# Designing an antibody against an Acinetobacter nuclear transport factor 2 family protein

The site on this nuclear transport factor 2 family protein from Acinetobacter posed a problem of mixed chemistry. Across its helices and strands, leucine, isoleucine and phenylalanine lay among glutamine, histidine and glutamate. A binder had to cover hydrophobic surface without leaving buried polar groups short of partners.

Target sequence: MQIKEIAQTFSLGQFSSVFQYFAEDIEWHIIGEQHIKGKENIITQCNLIQSHFNATPHQFTIHAQHQSLNTVIIQGTAEFYHANTNTIIQACDLYTFDHSNKLIRIESYCITS

Starting antibody Fv: VH: DVQLQESGPSLVKPSQTLSLTCSVTGDSITSNYWSWIRKFPGNRLEYMGYVLLFDMTFYNPSLKSRISITRDTSKNQYYLDLNSVTTEDTATYYCANVLGEYWGQGTLVTVSA VL: DIVLTQSPATLSVTPGNSVSLSCRASQSVDDELHWYQQKSHESPRLLIKYASTLQSGIPSRFSGSGSGTDFTLSINSVETEDFGMYFCQQFKNAISTFGGGTKLEIK

This is the structural model for those sequences.
């Protein structure tokens, strides 16, 4: 998988497909929420979030994708449909890769509207 | 060490809203994901729902629009609101993290006229 | 909804003997099956996570096995402190459910 495809796959919520590309010391900084360190810890969080996605009707849409050297930026929208309300999250996700195309850093900027 | 403590009324009248608070000490509320579980007379456990990062929630379909789970990161607390209660909502209510590692002591709430 | 059926409902055992408790899911939960102990007037206590992983601080006489739909909690050489209720929980798709429980009591 190319680094753009890895980033896109993660931003679309297909986490398990890209775990093999995680560096052991990967960090996930969810701005304003958490800073998660280490591959095992991030996989645990991804599995919890994936369980939520599997139970909640949703739509993920990518609006733009940018690459500069070893950095990929994904801009998108996540919509979650509840019985009486919808939750909409606007996201800008930054992905940093090392020279071996391993993912070493994820920075998630998410705004609930 | 992380500790959870439920607080709120022990007696609620039918048709009212049951409101409970879970106070978290020993870590930031943003370091975990939080749930409410209740135990009915007769030892039946029911998973009520959870709140994740960015206030994403999932609610047991049996509770539908009656339930709301919210959090206040500045107070390090999260909350349960259960609307339109009946005597069938009499139970011991627990707060817990989603992974089940930490539980409050439980609070008995009786719904009676 | 994923229904979890625990058997037996009650299990009487003499301390020192070993027991196995069953949890059967109505559809596959992969390894997203967790075991809890709840003693009288206490909160649930996580014993086993992800079918077979022993939670930190839990005695090694507890073990879990299974995947998919059939799961077992084993207690090797039951001690007097082990009597109480045991529940399985699945968390496959965020619609988490608990089994009806097995009461472990002194014979």
């Amino acid at each position: 998988m190319q680094i753009k495809e890895i980033a896109q796959t993660f931003s679309l919520g297909q986490f398990s497909s890209v775990f093999q590309y995680f560096a052991e010391d990967i960090e996930w900084h969810i701005i304003g929420e958490q800073h998660i360190k280490g591959k095992e810890n991030i996989i645990t969080q991804c599995n919890l979030i994936q369980s939520h996605f599997n139970a909640t009707p949703h739509q993920f849409t990518i609006h733009a994708q940018h690459q500069s050297l070893n950095t990929v930026i994904i801009q998108g929208t996540a919509e979650f449909y509840h019985a009486n309300t919808n939750t909409i999250i606007q996201a800008c996700d930054l992905y940093t890769f090392d020279h071996s195309n391993k993912l070493i850093r994820i920075e998630s900027y998410c705004i609930t509207s | 060490d992380v500790q959870l403590q439920e607080s709120g009324p022990s007696l609620v009248k039918p048709s009212q809203t049951l409101s409970l608070t879970c106070s978290v000490t020993g870590d930031s509320i943003t370091s975990n994901y939080w749930s409410w579980i209740r135990k009915f007379p007769g030892n039946r456990l029911e998973y009520m729902g959870y709140v994740l990062l960015f206030d994403m929630t999932f609610y047991n379909p049996s509770l539908k629009s009656r339930i709301s789970i919210t959090r206040d990161t500045s107070k390090n607390q999260y909350y349960l609101d259960l609307n339109s209660v009946t005597t069938e909502d009499t139970a011991t209510y627990y707060c817990a993290n989603v992974l089940g590692e930490y539980w409050g002591q439980g609070t008995l709430v009786t719904v009676s006229a | 909804d994923i229904v979890l059926t625990q058997s037996p409902a009650t299990l009487s055992v003499t301390p020192g003997n070993s027991v196995s408790l069953s949890c059967r899911a109505s559809q596959s939960v992969d390894d997203e099956l967790h075991w809890y102990q709840q003693k009288s007037h206490e909160s649930p206590r996580l014993l086993i996570k992800y079918a077979s992983t022993l939670q930190s601080g839990i005695p090694s006489r507890f073990s879990g096995s299974g995947s998919g739909t059939d799961f077992t909690l084993s207690i090797n050489s039951v001690e007097t402190e082990d009597f109480g209720m045991y529940f399985c929980q699945q968390f496959k798709n965020a619609i988490s459910t608990f089994g009806g429980g097995t009461k472990l009591e002194i014979k």

Residues are numbered sequentially along each chain, with VH and VL marking the antibody's. All structures and outcomes here were computed rather than measured. Each trial was made from, and compared with, the parent sequence, meaning the best design up to that point.

## Trial 1

VH Y50F and VH T57V, both in CDR-H2, gave a predicted affinity far below that of the starting design. VH Y50 had lain against target H52 and hydrogen-bonded to it, while VH T57 only grazed target H52 and H82. Both replacements removed a hydroxyl, and the variant could not be placed reliably. The tyrosine's lost bond was a plausible cause, though the pairing prevented a firm assignment.

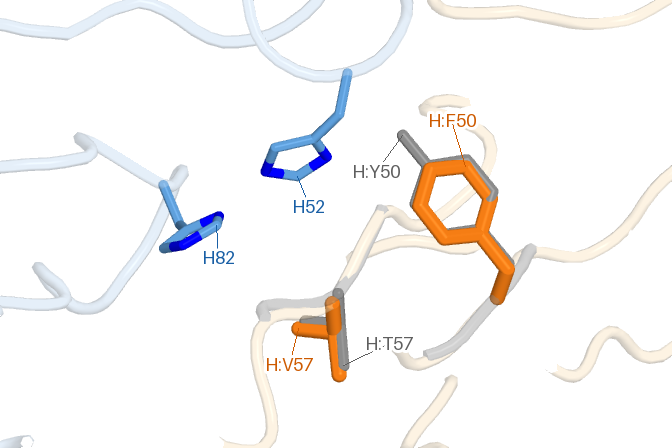
VH Y50F and T57V overlaid on the parent's pose near target H52 and H82, with old side chains gray, new ones orange and target residues blue. Each close-up shows one of several predicted models, with close polar atoms joined by dashes; the text counts only contacts that most of the models share.

## Trial 2

With VH L99Y and VL A94S in place, the binder was predicted to underperform the parent sequence severely. VH L99 in CDR-H3 had rested on target L48, and the backbone of VL A94 in CDR-L3 had bonded to target S51. No dependable pose emerged. A bulkier, more polar tyrosine may have suited the leucine contact poorly, but the serine could also have contributed.

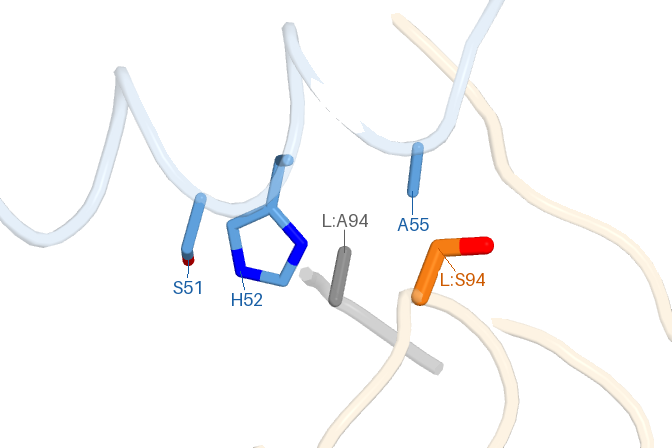
VL A94S beside target S51, H52 and A55.

## Trial 3

Our model estimated that VH S31F and VH Y33R, both in CDR-H1, greatly diminished binding. VH S31 had only brushed target Q34, whereas VH Y33 had hydrogen-bonded to target Q34 and Q45 and lain against both and L48. The variant's position was uncertain. Arginine can donate hydrogen bonds, but probably could not replace a ring that also covered hydrophobic surface.

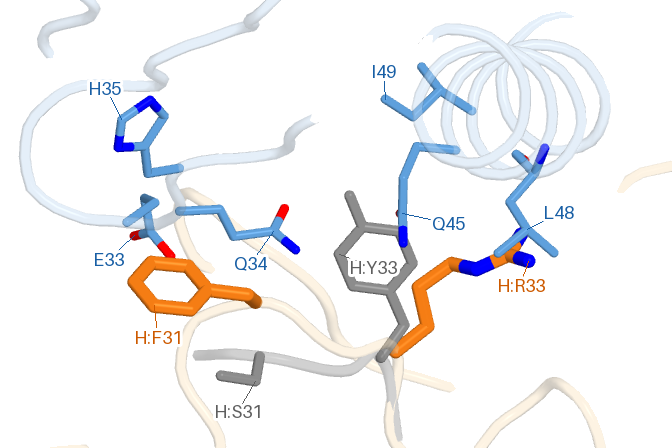
VH Y33R and S31F overlaid on the parent's pose near target Q34, Q45 and L48.

## Trial 4

The variant with VH F54L and VL E32K had a higher predicted affinity than the parent sequence. In CDR-H2, VH F54 had contacted target I30, E33 and C110. Leucine kept the backbone hydrogen bond to E33 and the contacts with E33 and C110, but exchanged I30 for I89, perhaps fitting these strands more comfortably. VL position 32 in CDR-L1 had no lasting contact before or after, although its charge reversal might have mattered. Both replacements were carried forward.

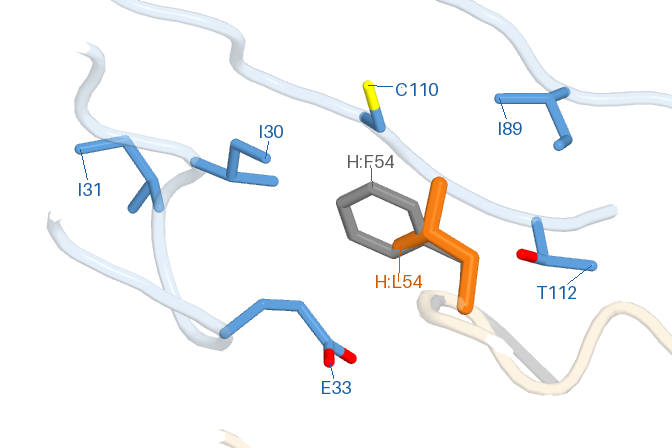
VH F54L among target I30, E33, I89 and C110.

## Trial 5

With VH F58N and VL F91E, the binder was expected roughly to match the parent sequence. VH F58 in CDR-H2 had leaned on target A55, while asparagine only skimmed target H52, A55 and T56. VL position 91 in CDR-L3 stayed marginally in touch with target S51. Neither ring seemed essential, and the parent sequence was retained.

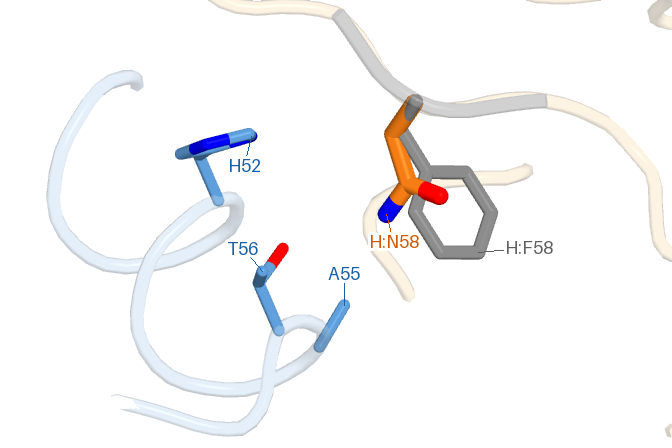
VH F58N near target H52, A55 and T56.

## Trial 6

Our model estimated that VH L53N and VL K92M diminished binding. VH L53 in CDR-H2 had nestled against target I30 and I49, but asparagine contacted E33 instead. VL position 92 in CDR-L3 only grazed target S51 with either side chain. Withdrawing hydrophobic cover from the isoleucines was the likelier explanation.

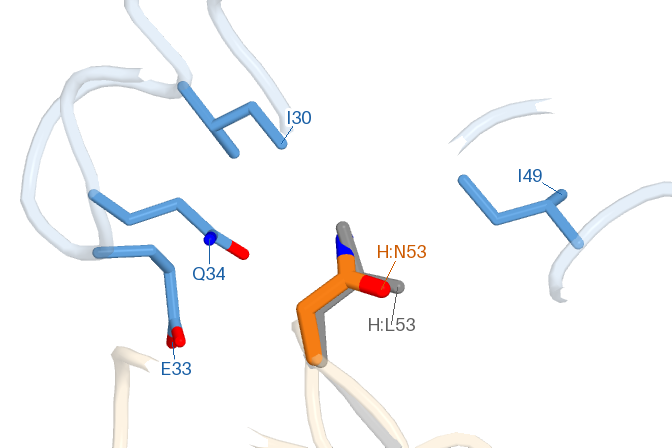
VH L53N near target I30, E33 and I49.

## Trial 7

VH L52D and VH L54E, both in CDR-H2, lowered the computed affinity a great deal. VH L52 had lain against target H52, and VH L54 against target E33, I89 and C110. The model found no trustworthy arrangement for the variant. Carboxylates are costly to bury, and these may also have been repelled by target E33.

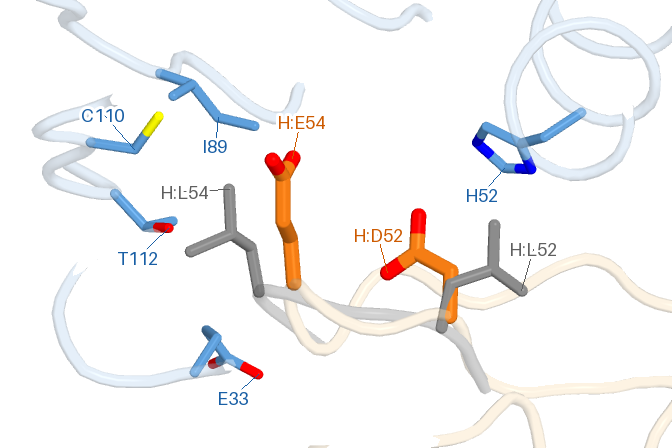
VH L54E and L52D overlaid on the parent's pose near target E33, H52, I89 and C110.

## Trial 8

With VH Y33R and VH T57I, the binder was predicted to fall far short of the parent sequence. The tyrosine that engaged target Q34, Q45 and L48 was again removed, while VH T57 had scarcely reached target H52. The pose was unresolved. The same result with a different accompanying replacement strengthened the inference that arginine was unsuitable at VH position 33.

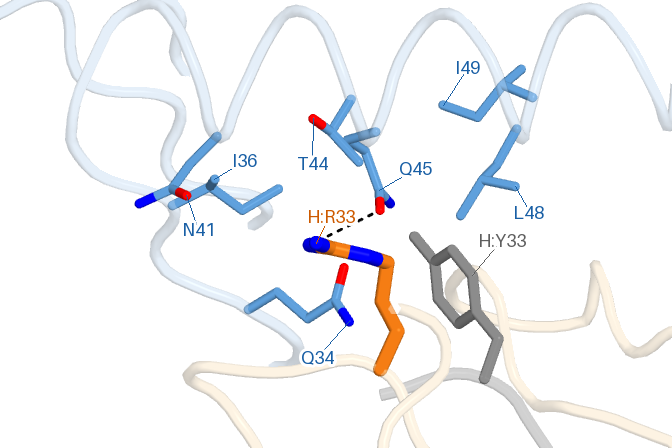
VH Y33R near target Q34, Q45 and L48.

## Trial 9

Our model estimated that VH T30S and VH Y33P sharply diminished binding. VH T30 in CDR-H1 had touched target E33 and bonded to its backbone. Serine retained a hydroxyl, whereas proline offered neither the reach nor the hydrogen bonding of VH Y33 and could have distorted the loop. With no reliable pose to inspect, the missing tyrosine was again the leading suspect.

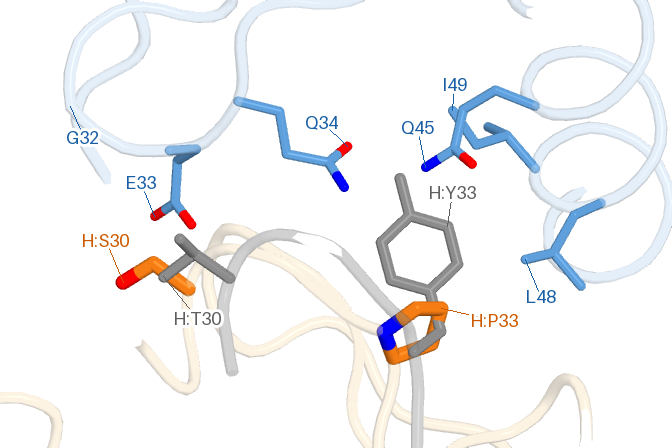
VH Y33P and T30S near target E33, Q34, Q45 and L48.

## Trial 10

The variant with VH T30L and VL F91L had a predicted affinity above that of the parent sequence. VH L30 gave up threonine's bond to the backbone of target E33 but stayed against that residue, possibly covering its aliphatic portion. VL position 91 still only brushed target S51. The contacts did not explain the gain, though they suggested that the threonine's bond was dispensable. Both replacements were carried forward.

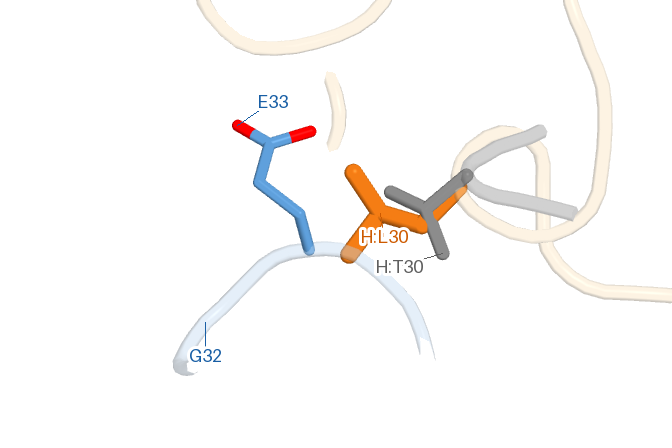
VH T30L beside target G32 and E33.

## Trial 11

With VH L30Q and VH V98Y, the binder was expected to underperform the parent sequence. Glutamine loosened the contact with target E33, only skimming it and Q34. In CDR-H3, VH V98 had grazed target L48, whereas tyrosine pressed against target S51 and H52. The pose shifted, bringing VH M56 onto target T87, I89 and T112 but costing VH Y33 its bonds to target Q34 and Q45. The new contacts evidently did not compensate.

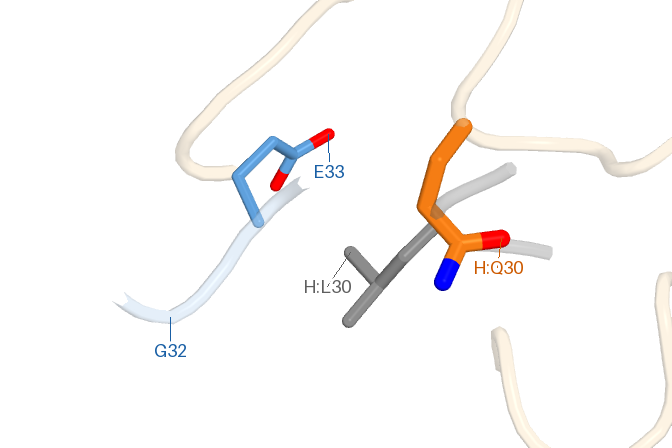
VH L30Q beside target G32 and E33.

## Trial 12

Our model estimated that VH L52F and VH E101D greatly diminished binding. Phenylalanine kept leucine's contact with target H52 and added target F53, while VH position 101 in CDR-H3 made no steady contact either way. The antibody moved, gaining contacts that included a bond from VH Y50 to target T56, but VH Y33 again lost its bonds to target Q34 and Q45. The larger ring may have pushed the interface out of register.

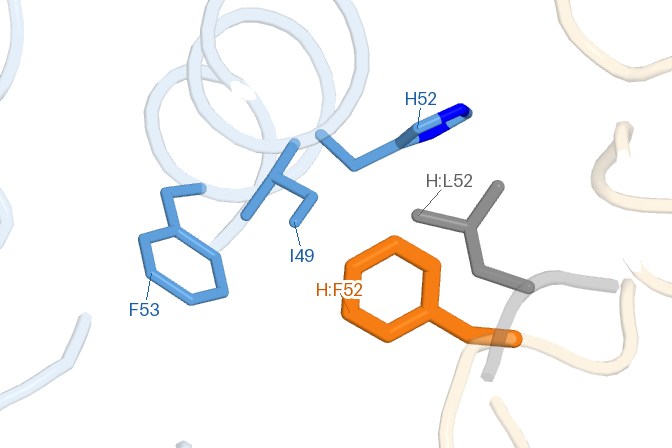
VH L52F near target I49, H52 and F53.

## Trial 13

VH F58G and VL K92Y raised the modelled affinity above that of the parent sequence. Glycine abandoned the contact with target A55. VL K92 had bonded through its backbone to target S51, whereas tyrosine made a backbone bond to target N54 and lay against it. VL N93 also bonded to the backbone of target N54 and covered A55, and VH M56 reached target I89, although VH L99 lost target T44. Removing the VH ring may have let CDR-L3 settle against the helix, but neither replacement was tested alone. Both were carried forward.

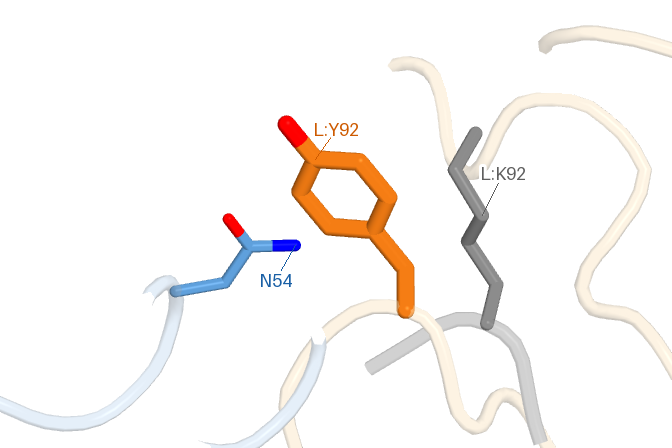
VL K92Y beside target N54.

## Trial 14

With VH L53Y and VL N93P, the binder was predicted to bind less well than the parent sequence. Tyrosine preserved leucine's contacts with target I30, E33 and I49. Proline made a backbone bond to target S51 but lost asparagine's hold on N54 and A55. VL Y92 also left target N54, and VL K32 lost a contact it had by then formed with target N47. Disruption of CDR-L3 was therefore the more visible explanation.

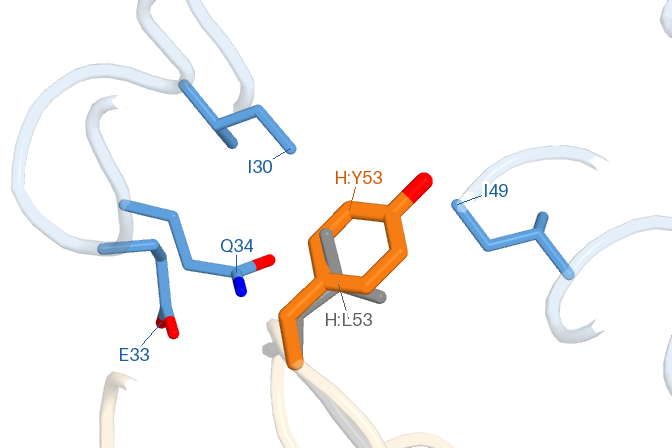
VH L53Y near target I30, E33 and I49.

## Trial 15

Our model estimated that VH L30Y and VH L53I diminished binding. Tyrosine exchanged the contact with target E33 for a backbone bond to Q34. Isoleucine kept target I30 and E33 but no longer reached I49, and VH L54 lost its backbone bond to target E33. Side-chain shape probably mattered here as well as hydrophobicity.

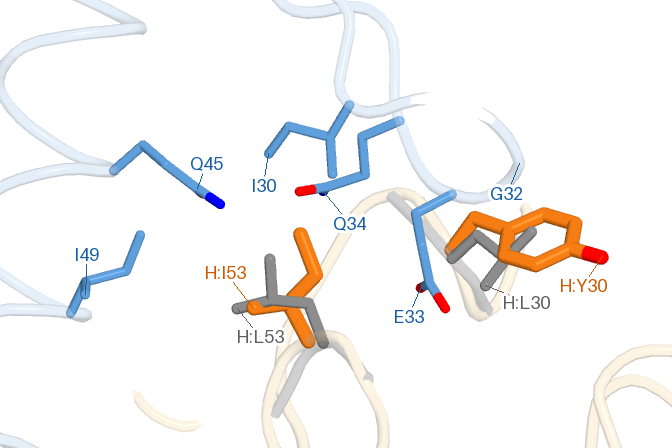
VH L53I and L30Y near target I30, E33, Q34 and I49.

## What the predictions favored

The best design came from trial 13 and carried VH T30L, F54L and F58G with VL E32K, F91L and K92Y. Its modelled interface was confident, and it was predicted to bind far better than the starting design.

Final sequence: VH: DVQLQESGPSLVKPSQTLSLTCSVTGDSILSNYWSWIRKFPGNRLEYMGYVLLLDMTGYNPSLKSRISITRDTSKNQYYLDLNSVTTEDTATYYCANVLGEYWGQGTLVTVSA VL: DIVLTQSPATLSVTPGNSVSLSCRASQSVDDKLHWYQQKSHESPRLLIKYASTLQSGIPSRFSGSGSGTDFTLSINSVETEDFGMYFCQQLYNAISTFGGGTKLEIK

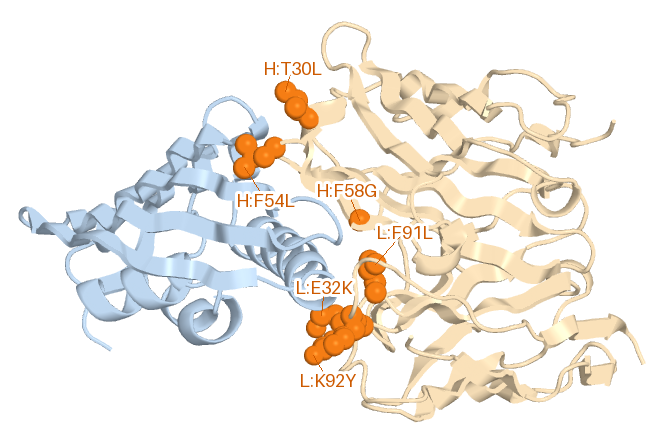
The final complex, with the target pale blue, the binder pale orange and side chains that differ from the start as orange spheres.

The predictions favored tyrosine where a polar partner and a surface to cover lay together: VH Y33 at target Q34, Q45 and L48, and VH Y50 at target H52. Around these they favored leucines, with VH L30 on target E33, L52 on H52, L53 on I30 and I49, and L54 on I89 and C110. VH M56 covered target H52, F80 and I89, and framework VH R71 kept a salt bridge to target E33.

Along the helix, the favored arrangement had VL Y92, N93 and A94 hydrogen-bonding to target N54 and S51, with VL I95 against A55. No ring was needed at VH position 58 or VL position 91.

Because replacements came in pairs, the cautions are inferences. The predictions argued against removing either VH tyrosine, placing acids at VH positions 52 and 54, enlarging VH L52, L99 or V98 to an aromatic, exchanging VH L53, and putting proline at VL position 93. Above all, they disfavored new contacts gained at the expense of the bonds from VH Y33 to target Q34 and Q45.